Mutating a nanobody against a bacterial DUF6922 domain-containing protein

The starting design is a 118-residue nanobody that sits side-on against its target, a bacterial DUF6922 domain-containing protein. All structures and binding effects described here are computed predictions, not measurements.

Target sequence: MKILNIFKTKKKTLPEYFKTVLWSYDFDKIDPAKDKKTIIINAINYGDLRHWKWLNEFYGKNTVAEVLKKSPGTEIRPRVRNLVSILFSINNFNYEYRSFN

Starting nanobody: EVQLVESGGGLVQPGGSLRLSCAASGFTFDFYVMSWVRQAPGKGLEWIGRILVDGSTDYNPSLQSLVTISRDNSKNTLYLQMNSLRAEDTATYYCARLDLFDGGMVYWGQGTTVTVSS

Predicted starting complex, target first:
Amino acid sequence: MKILNIFKTKKKTLPEYFKTVLWSYDFDKIDPAKDKKTIIINAINYGDLRHWKWLNEFYGKNTVAEVLKKSPGTEIRPRVRNLVSILFSINNFNYEYRSFN
Amino acid sequence: EVQLVESGGGLVQPGGSLRLSCAASGFTFDFYVMSWVRQAPGKGLEWIGRILVDGSTDYNPSLQSLVTISRDNSKNTLYLQMNSLRAEDTATYYCARLDLFDGGMVYWGQGTTVTVSS
């Protein structure tokens, strides 16, 4: 199976339109591999559908969902939770537990 | 190519009503679940609801008393009826085909802007 070889064309940089959701960071030093949680959380909370699409294409649905499930519920703004649940198949947010779950 | 074009936005007074339209082309509209999503200035994306192939609807509980989604498959058109509008409903409204991330997130339009202001 030769699908999913995205690493062959993978770049260490984000598309320029991520600047709007990472305004407090040095964009040129952001590393998609090392800064995965920050990128995902900011794009989900403040980004548009282009950001969300890129997350799915680059990290994959399961990786994005794992990060979002493990984040404290307070890091995911209420406004985006329904769409996150639908697009990433998340049924139980950590927020409902308000603990580490 | 898939195209979604929203229209019907504009300035409306608090308490008013507005109907948005979304013209779809480039795919077999009847076969797809269609959604509405909005984004207020400086806020994240908020899912409004969807209409399934069989015509049943599913809404964001926070908005369900204010919105009604319908479709006219003969015109390839999706509709969003909004009532009792408030300033907080000021946003850009997008029609979307959300494919559950099966190879890509979706197709969405440029949006139509609704401003609720006295």

Residues are numbered sequentially along each chain, without an antibody numbering scheme. The binder's framework supplies most of the interface. Its Val37, Leu45 and Trp47 gather around target Leu83, with Leu45 also reaching target Asp48, Leu49 and Trp52, and Trp47 reaching Asn82 and Ile86. Binder Trp108 rests on target Leu49 and Arg50. Hydrogen bonds and a salt bridge from binder Glu46 to target Arg79 add polar contacts. In the binder's CDR3 loop, Leu98 meets target Leu87 and Leu100 meets target Ile86.

Each step makes a mutation in the template, the best binder so far.

Step 1. What does R50I do in CDR2? Result: It scores far below the template. Binder Arg50 has no stable target contact, yet with isoleucine the nanobody cannot be placed reliably. The contacts do not explain the loss.

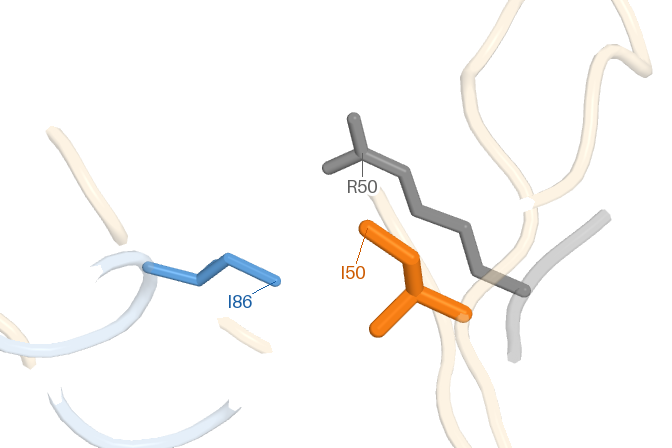
R50I near target Ile86, with the old side chain gray, the new one orange and the target blue. These views use one predicted model apiece and draw its polar contacts as dashes; the text goes by what most predictions agree on, which may be fewer bonds.

Step 2. How does L98W fare in CDR3? Result: It is predicted to impair binding severely. Binder Leu98 lies against target Leu87, whereas the tryptophan variant has no dependable pose. The large ring may fit poorly against this helical surface.

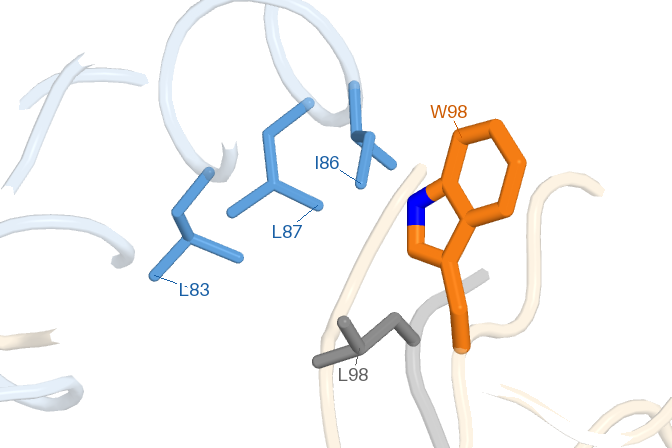
L98W laid onto the template's pose, beside target Leu83, Ile86 and Leu87.

Step 3. What about L98K? Result: The variant scores far below the template. Lysine replaces the leucine touching target Leu87, and the docking becomes uncertain. Burying a charge in this nonpolar patch is probably costly.

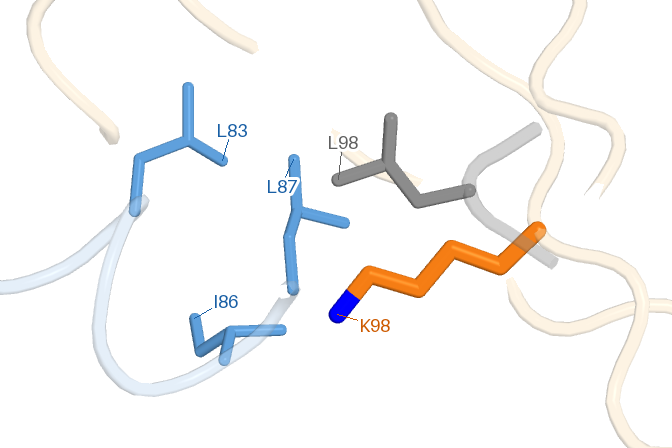
L98K overlaid on the template's pose, with target Leu83, Ile86 and Leu87.

Step 4. What follows from L100F, further along CDR3? Result: It scores about level with the template and is not kept. Phenylalanine rests on target Ile86 as leucine does, so the ring seems to add little.

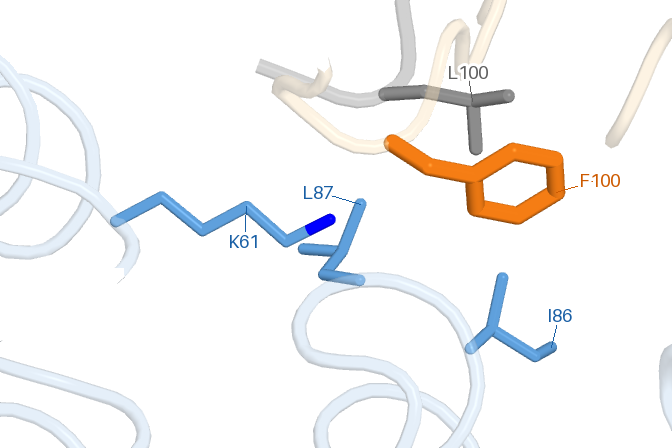
L100F with target Lys61, Ile86 and Leu87.

Step 5. How does the neighbouring CDR3 mutation F101H do? Result: It is predicted to be very damaging. Binder Phe101 has no persistent target partner, but the histidine variant lacks a trustworthy pose. Phenylalanine might support the loop's shape, though the contacts leave the cause open.

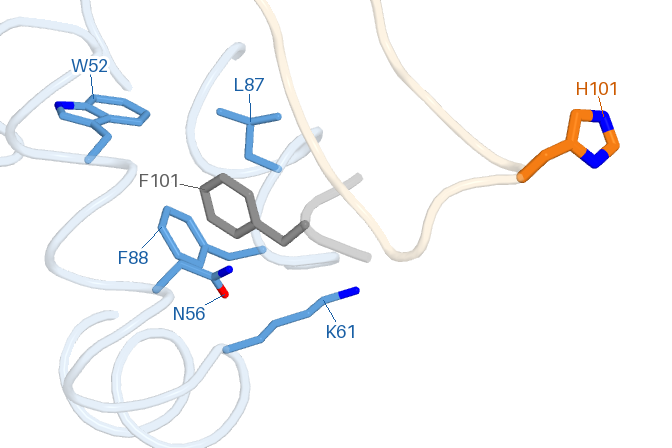
F101H laid onto the template's pose, near target Trp52, Asn56, Lys61, Leu87 and Phe88.

Step 6. What is the effect of L98R? Result: Predicted binding is greatly impaired. With arginine in place of the leucine against target Leu87, no clear arrangement emerges. As with lysine, a long, charged side chain probably suits these hydrophobic neighbours badly.

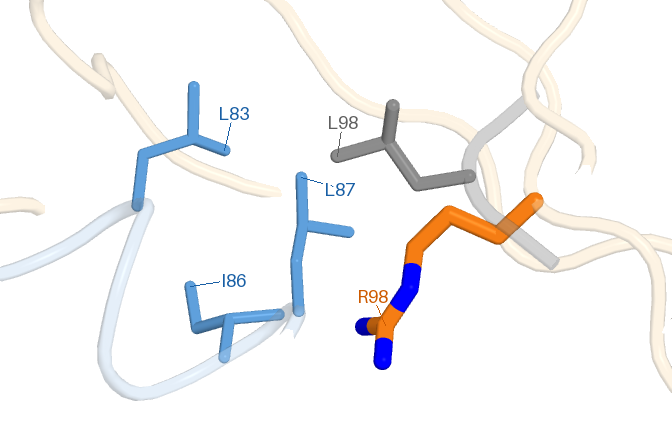
L98R overlaid on the template's pose, beside target Leu83, Ile86 and Leu87.

Step 7. Does L100Y change anything? Result: It is predicted to be tolerated, with no real gain, so leucine stays. Tyrosine touches target Ser89 instead of Ile86, suggesting that this position's contact with Ile86 is replaceable.

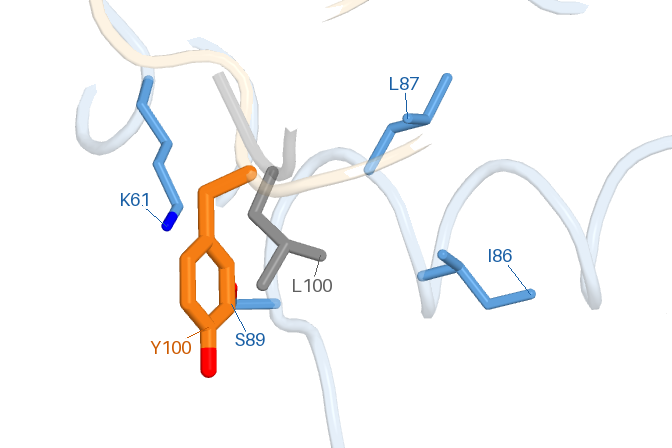
L100Y with target Lys61, Ile86, Leu87 and Ser89.

Step 8. Where does L98G land? Result: Far below the template. Glycine removes the side chain that meets target Leu87, and the binder's placement becomes doubtful. Lost hydrophobic packing and a looser loop could both contribute.

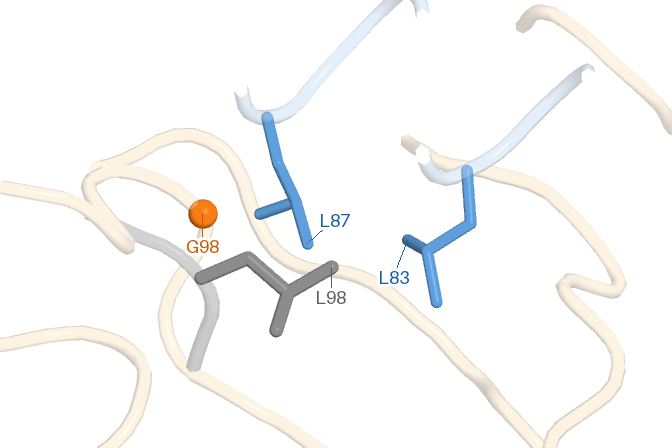
L98G beside target Leu83 and Leu87.

Step 9. What happens with R50D? Result: This charge reversal is predicted to be highly damaging. Binder Arg50 makes no lasting target contact, yet the aspartate variant yields no reliable complex. Together with R50I, this suggests a role for arginine within the nanobody itself.

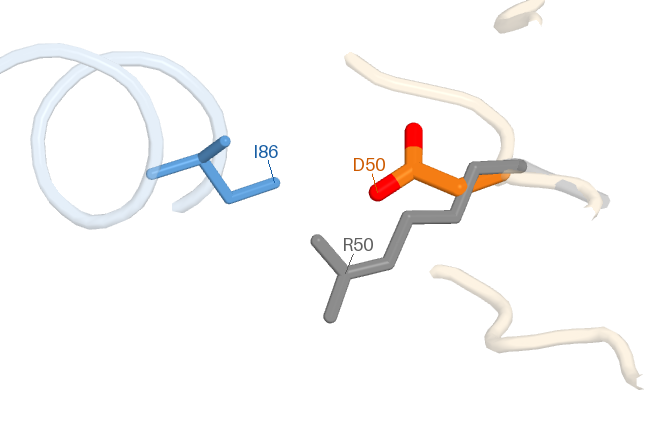
R50D laid onto the template's pose, near target Ile86.

Step 10. How does L52W fare in CDR2? Result: It scores above the template and replaces it. Neither leucine nor tryptophan at binder position 52 touches the target consistently, so direct contacts do not account for the gain.

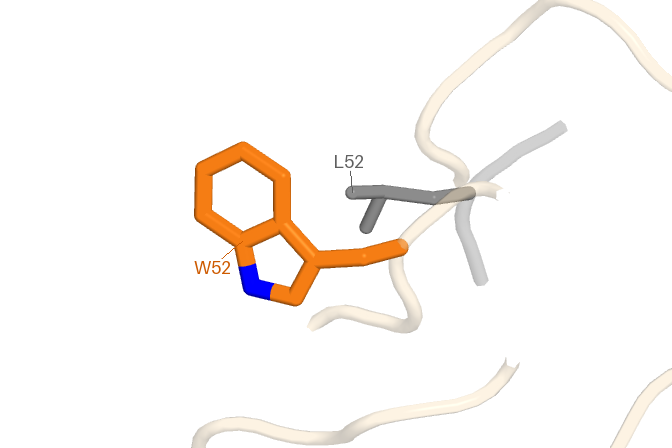
L52W, with no target residue close enough to draw.

Step 11. What does M34D do in CDR1? Result: It is predicted to improve binding and joins L52W in the template. Neither the old nor the new residue holds a target contact. Elsewhere, binder Tyr94 gains target Leu49, while binder Phe101 loses a contact the previous template makes with target Phe88, and binder Trp108 leaves target Arg50. The benefit is presumably indirect.

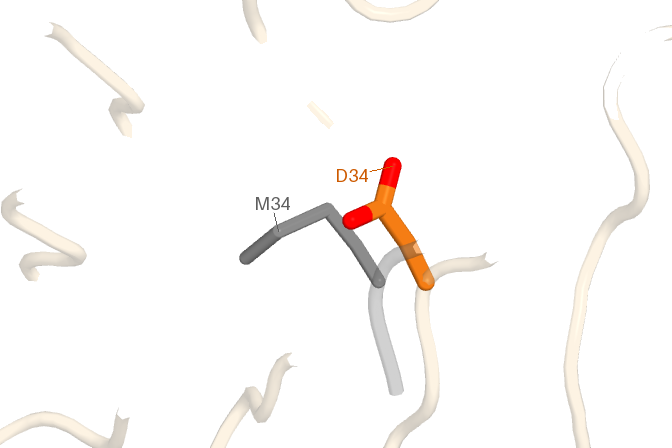
M34D, with no target residue near enough to show.

Step 12. What comes of V106D in CDR3? Result: It is predicted to be advantageous and is carried forward with L52W/M34D. Position 106 has no stable target contact before or after, but the adjacent Met105 gains target Phe88. Binder Leu45 and Tyr94 release target Leu49, and binder Trp108 releases target Lys53. Aspartate may favor a loop shape that presents Met105 better.

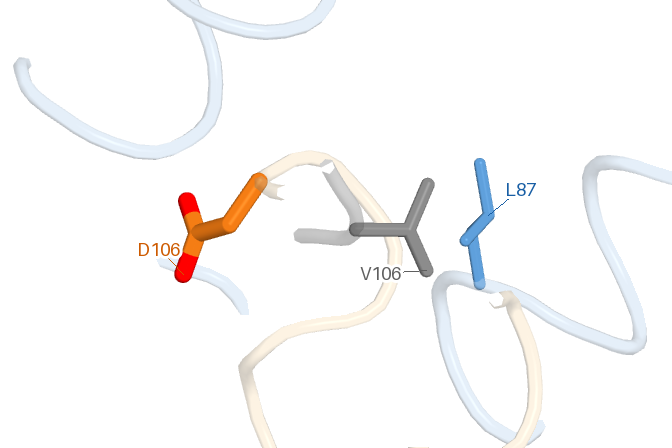
V106D near target Leu87.

Step 13. How does CDR3 respond to G104V? Result: The variant scores far below the template. Glycine only grazes target Leu87, whereas valine presses on target Asn56. Binder Tyr94 and Leu98 gain target Leu49 and Leu87 respectively, but binder Met105 loses target Asn56 and Phe88, and binder Leu45 loses target Asp48. Valine may push Met105 aside, costing more than the new contacts return.

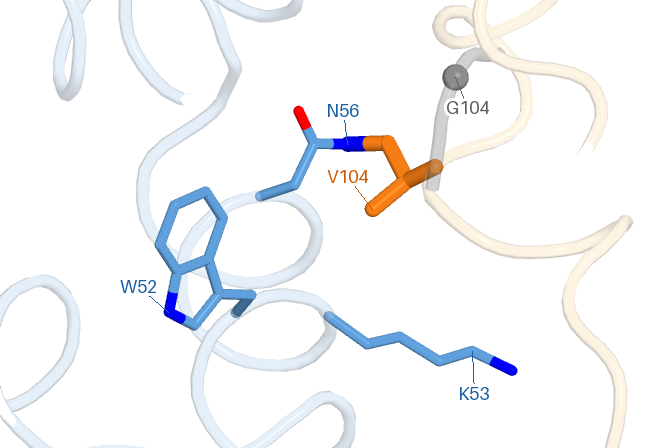
G104V with the old binder laid onto the new pose, beside target Trp52, Lys53 and Asn56.

Step 14. What does L98E bring? Result: It is predicted to impair binding sharply. In this template, binder Leu98 sits against target Leu83 and Ile86, and glutamate leaves the pose unresolved. A negative charge seems no more welcome here than a positive one.

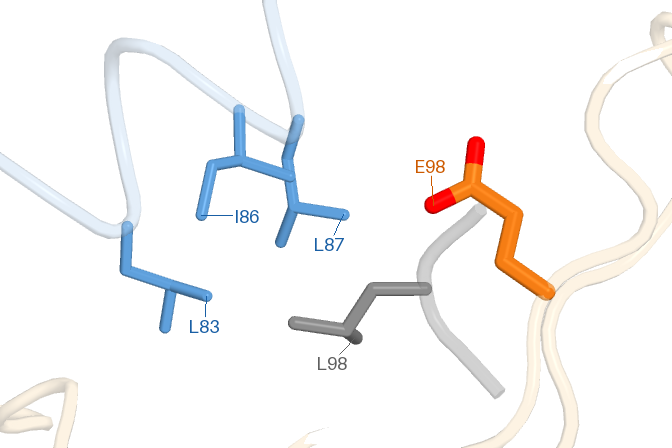
L98E laid onto the template's pose, with target Leu83, Ile86 and Leu87.

Step 15. And L98F? Result: It scores below the template. Phenylalanine keeps target Leu83 but trades Ile86 for Leu87. Binder Leu45 and Tyr94 gain target Leu49 and binder Trp108 regains target Arg50, while binder Met105 loses target Trp52, Lys53 and Asn56. The ring is suitably nonpolar, but its shape appears to shift the loop at Met105's expense.

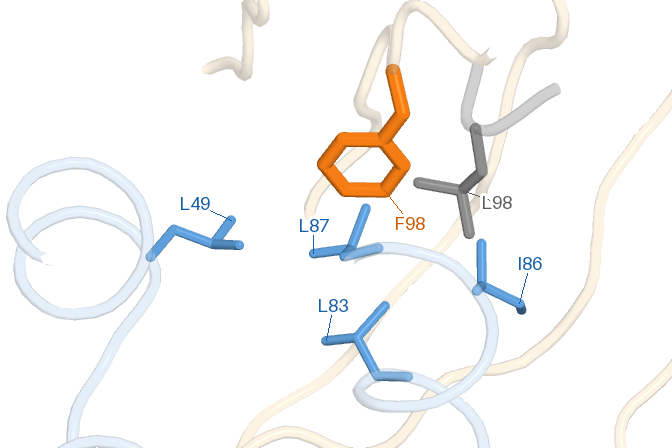
L98F among target Leu49, Leu83, Ile86 and Leu87.

Step 16. How does L98K fare on the current template? Result: It is again predicted to be very damaging. Leucine's contacts with target Leu83 and Ile86 give way to an uncertain pose, so the retained mutations apparently make a charge here no easier to accommodate.

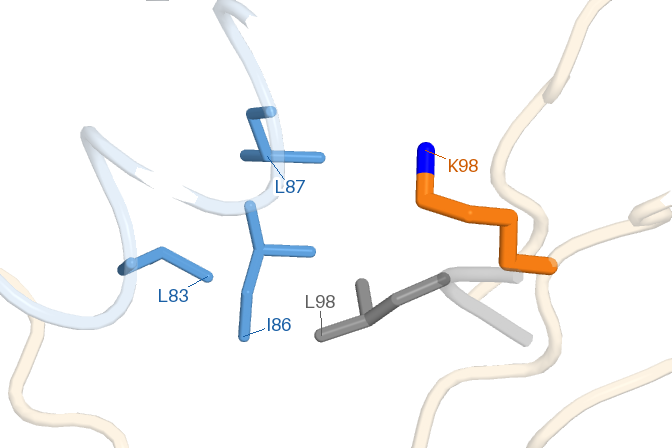
L98K overlaid on the current template's pose, beside target Leu83, Ile86 and Leu87.

Step 17. What is the outcome of L98H? Result: It scores far below the template. No convincing placement is found once histidine replaces the leucine against target Leu83 and Ile86. A polar ring probably mismatches both the chemistry and the shape of this site.

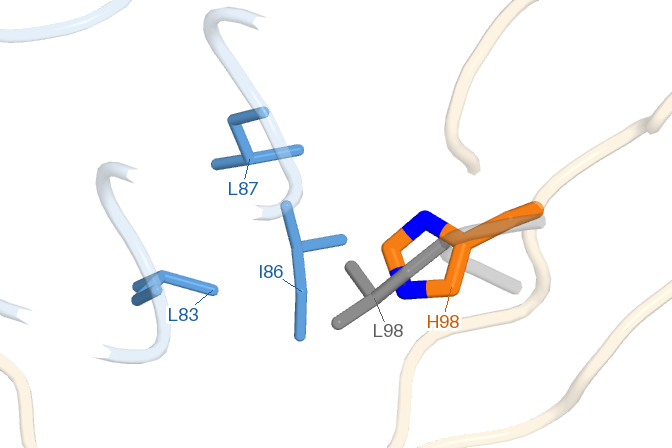
L98H laid onto the template's pose, near target Leu83, Ile86 and Leu87.

Step 18. How does L98Y compare? Result: It is predicted to impair binding heavily. Leucine nestles against target Leu83 and Ile86, while the tyrosine variant cannot be docked with confidence. Since phenylalanine costs less, the hydroxyl may add a penalty beyond that of the ring.

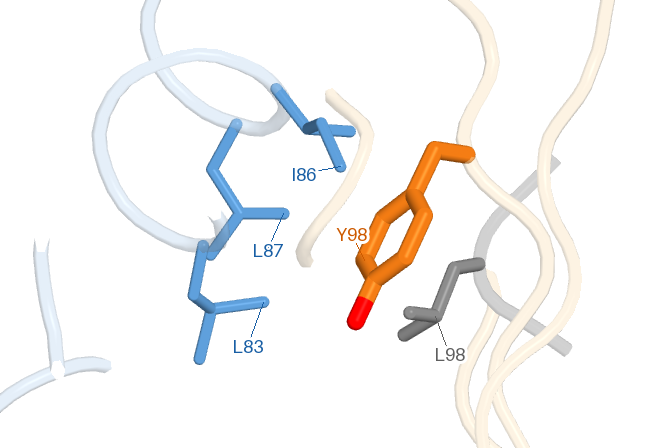
L98Y with target Leu83, Ile86 and Leu87.

Step 19. What does M105W do in CDR3? Result: It scores on a par with the template, so methionine stays. Both side chains cover target Leu49, Trp52, Lys53, Asn56, Leu87 and Phe88, suggesting that this surface has room for a larger hydrophobic group but does not reward it.

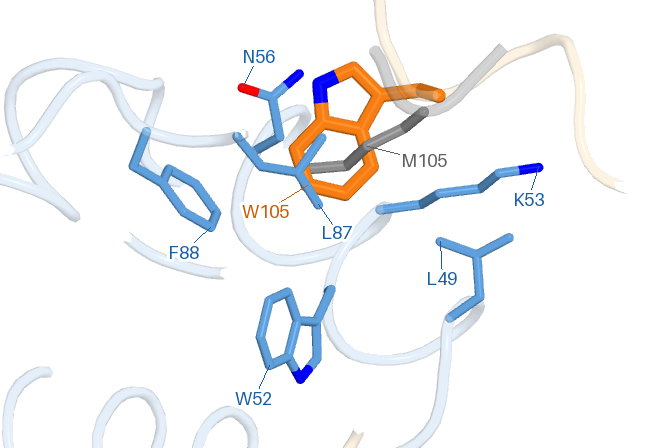
M105W against target Leu49, Trp52, Lys53, Asn56, Leu87 and Phe88.

The best design overall is M34D/L52W/V106D, which scores far above the start and has a confidently predicted interface.

Final nanobody: EVQLVESGGGLVQPGGSLRLSCAASGFTFDFYVDSWVRQAPGKGLEWIGRIWVDGSTDYNPSLQSLVTISRDNSKNTLYLQMNSLRAEDTATYYCARLDLFDGGMDYWGQGTTVTVSS

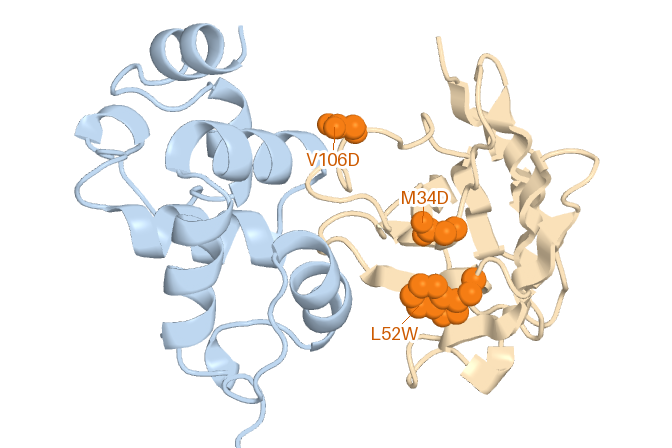
The whole final complex, with the target pale blue, the binder pale orange and the M34D/L52W/V106D side chains as orange spheres.

What does this target want from a binder? The predictions favor hydrophobic side chains against its helices. Binder Val37, Leu45, Trp47 and Leu98 surround target Leu83, binder Trp108 covers target Leu49, and binder Met105 spans the surface from target Leu49 and Trp52 across to Leu87 and Phe88. Polar framework residues complete the modelled interface, though no step tests them: binder Gln39 and Gly44 hydrogen-bond to the backbone of target Gly47 and Asn45 respectively, binder Asn60 to target Asn82, and binder Glu46 pairs with target Arg79.

Within the binder, the predictions favor leucine at 98 over every replacement tried, while 100 accepts leucine, phenylalanine or tyrosine, and 105 accepts methionine or tryptophan. They also favor Asp34, Trp52 and Asp106, although none holds a steady contact with the target. They argue against charge, aromatic rings or glycine at 98, valine at 104, histidine at 101, and isoleucine or aspartate in place of the binder's Arg50.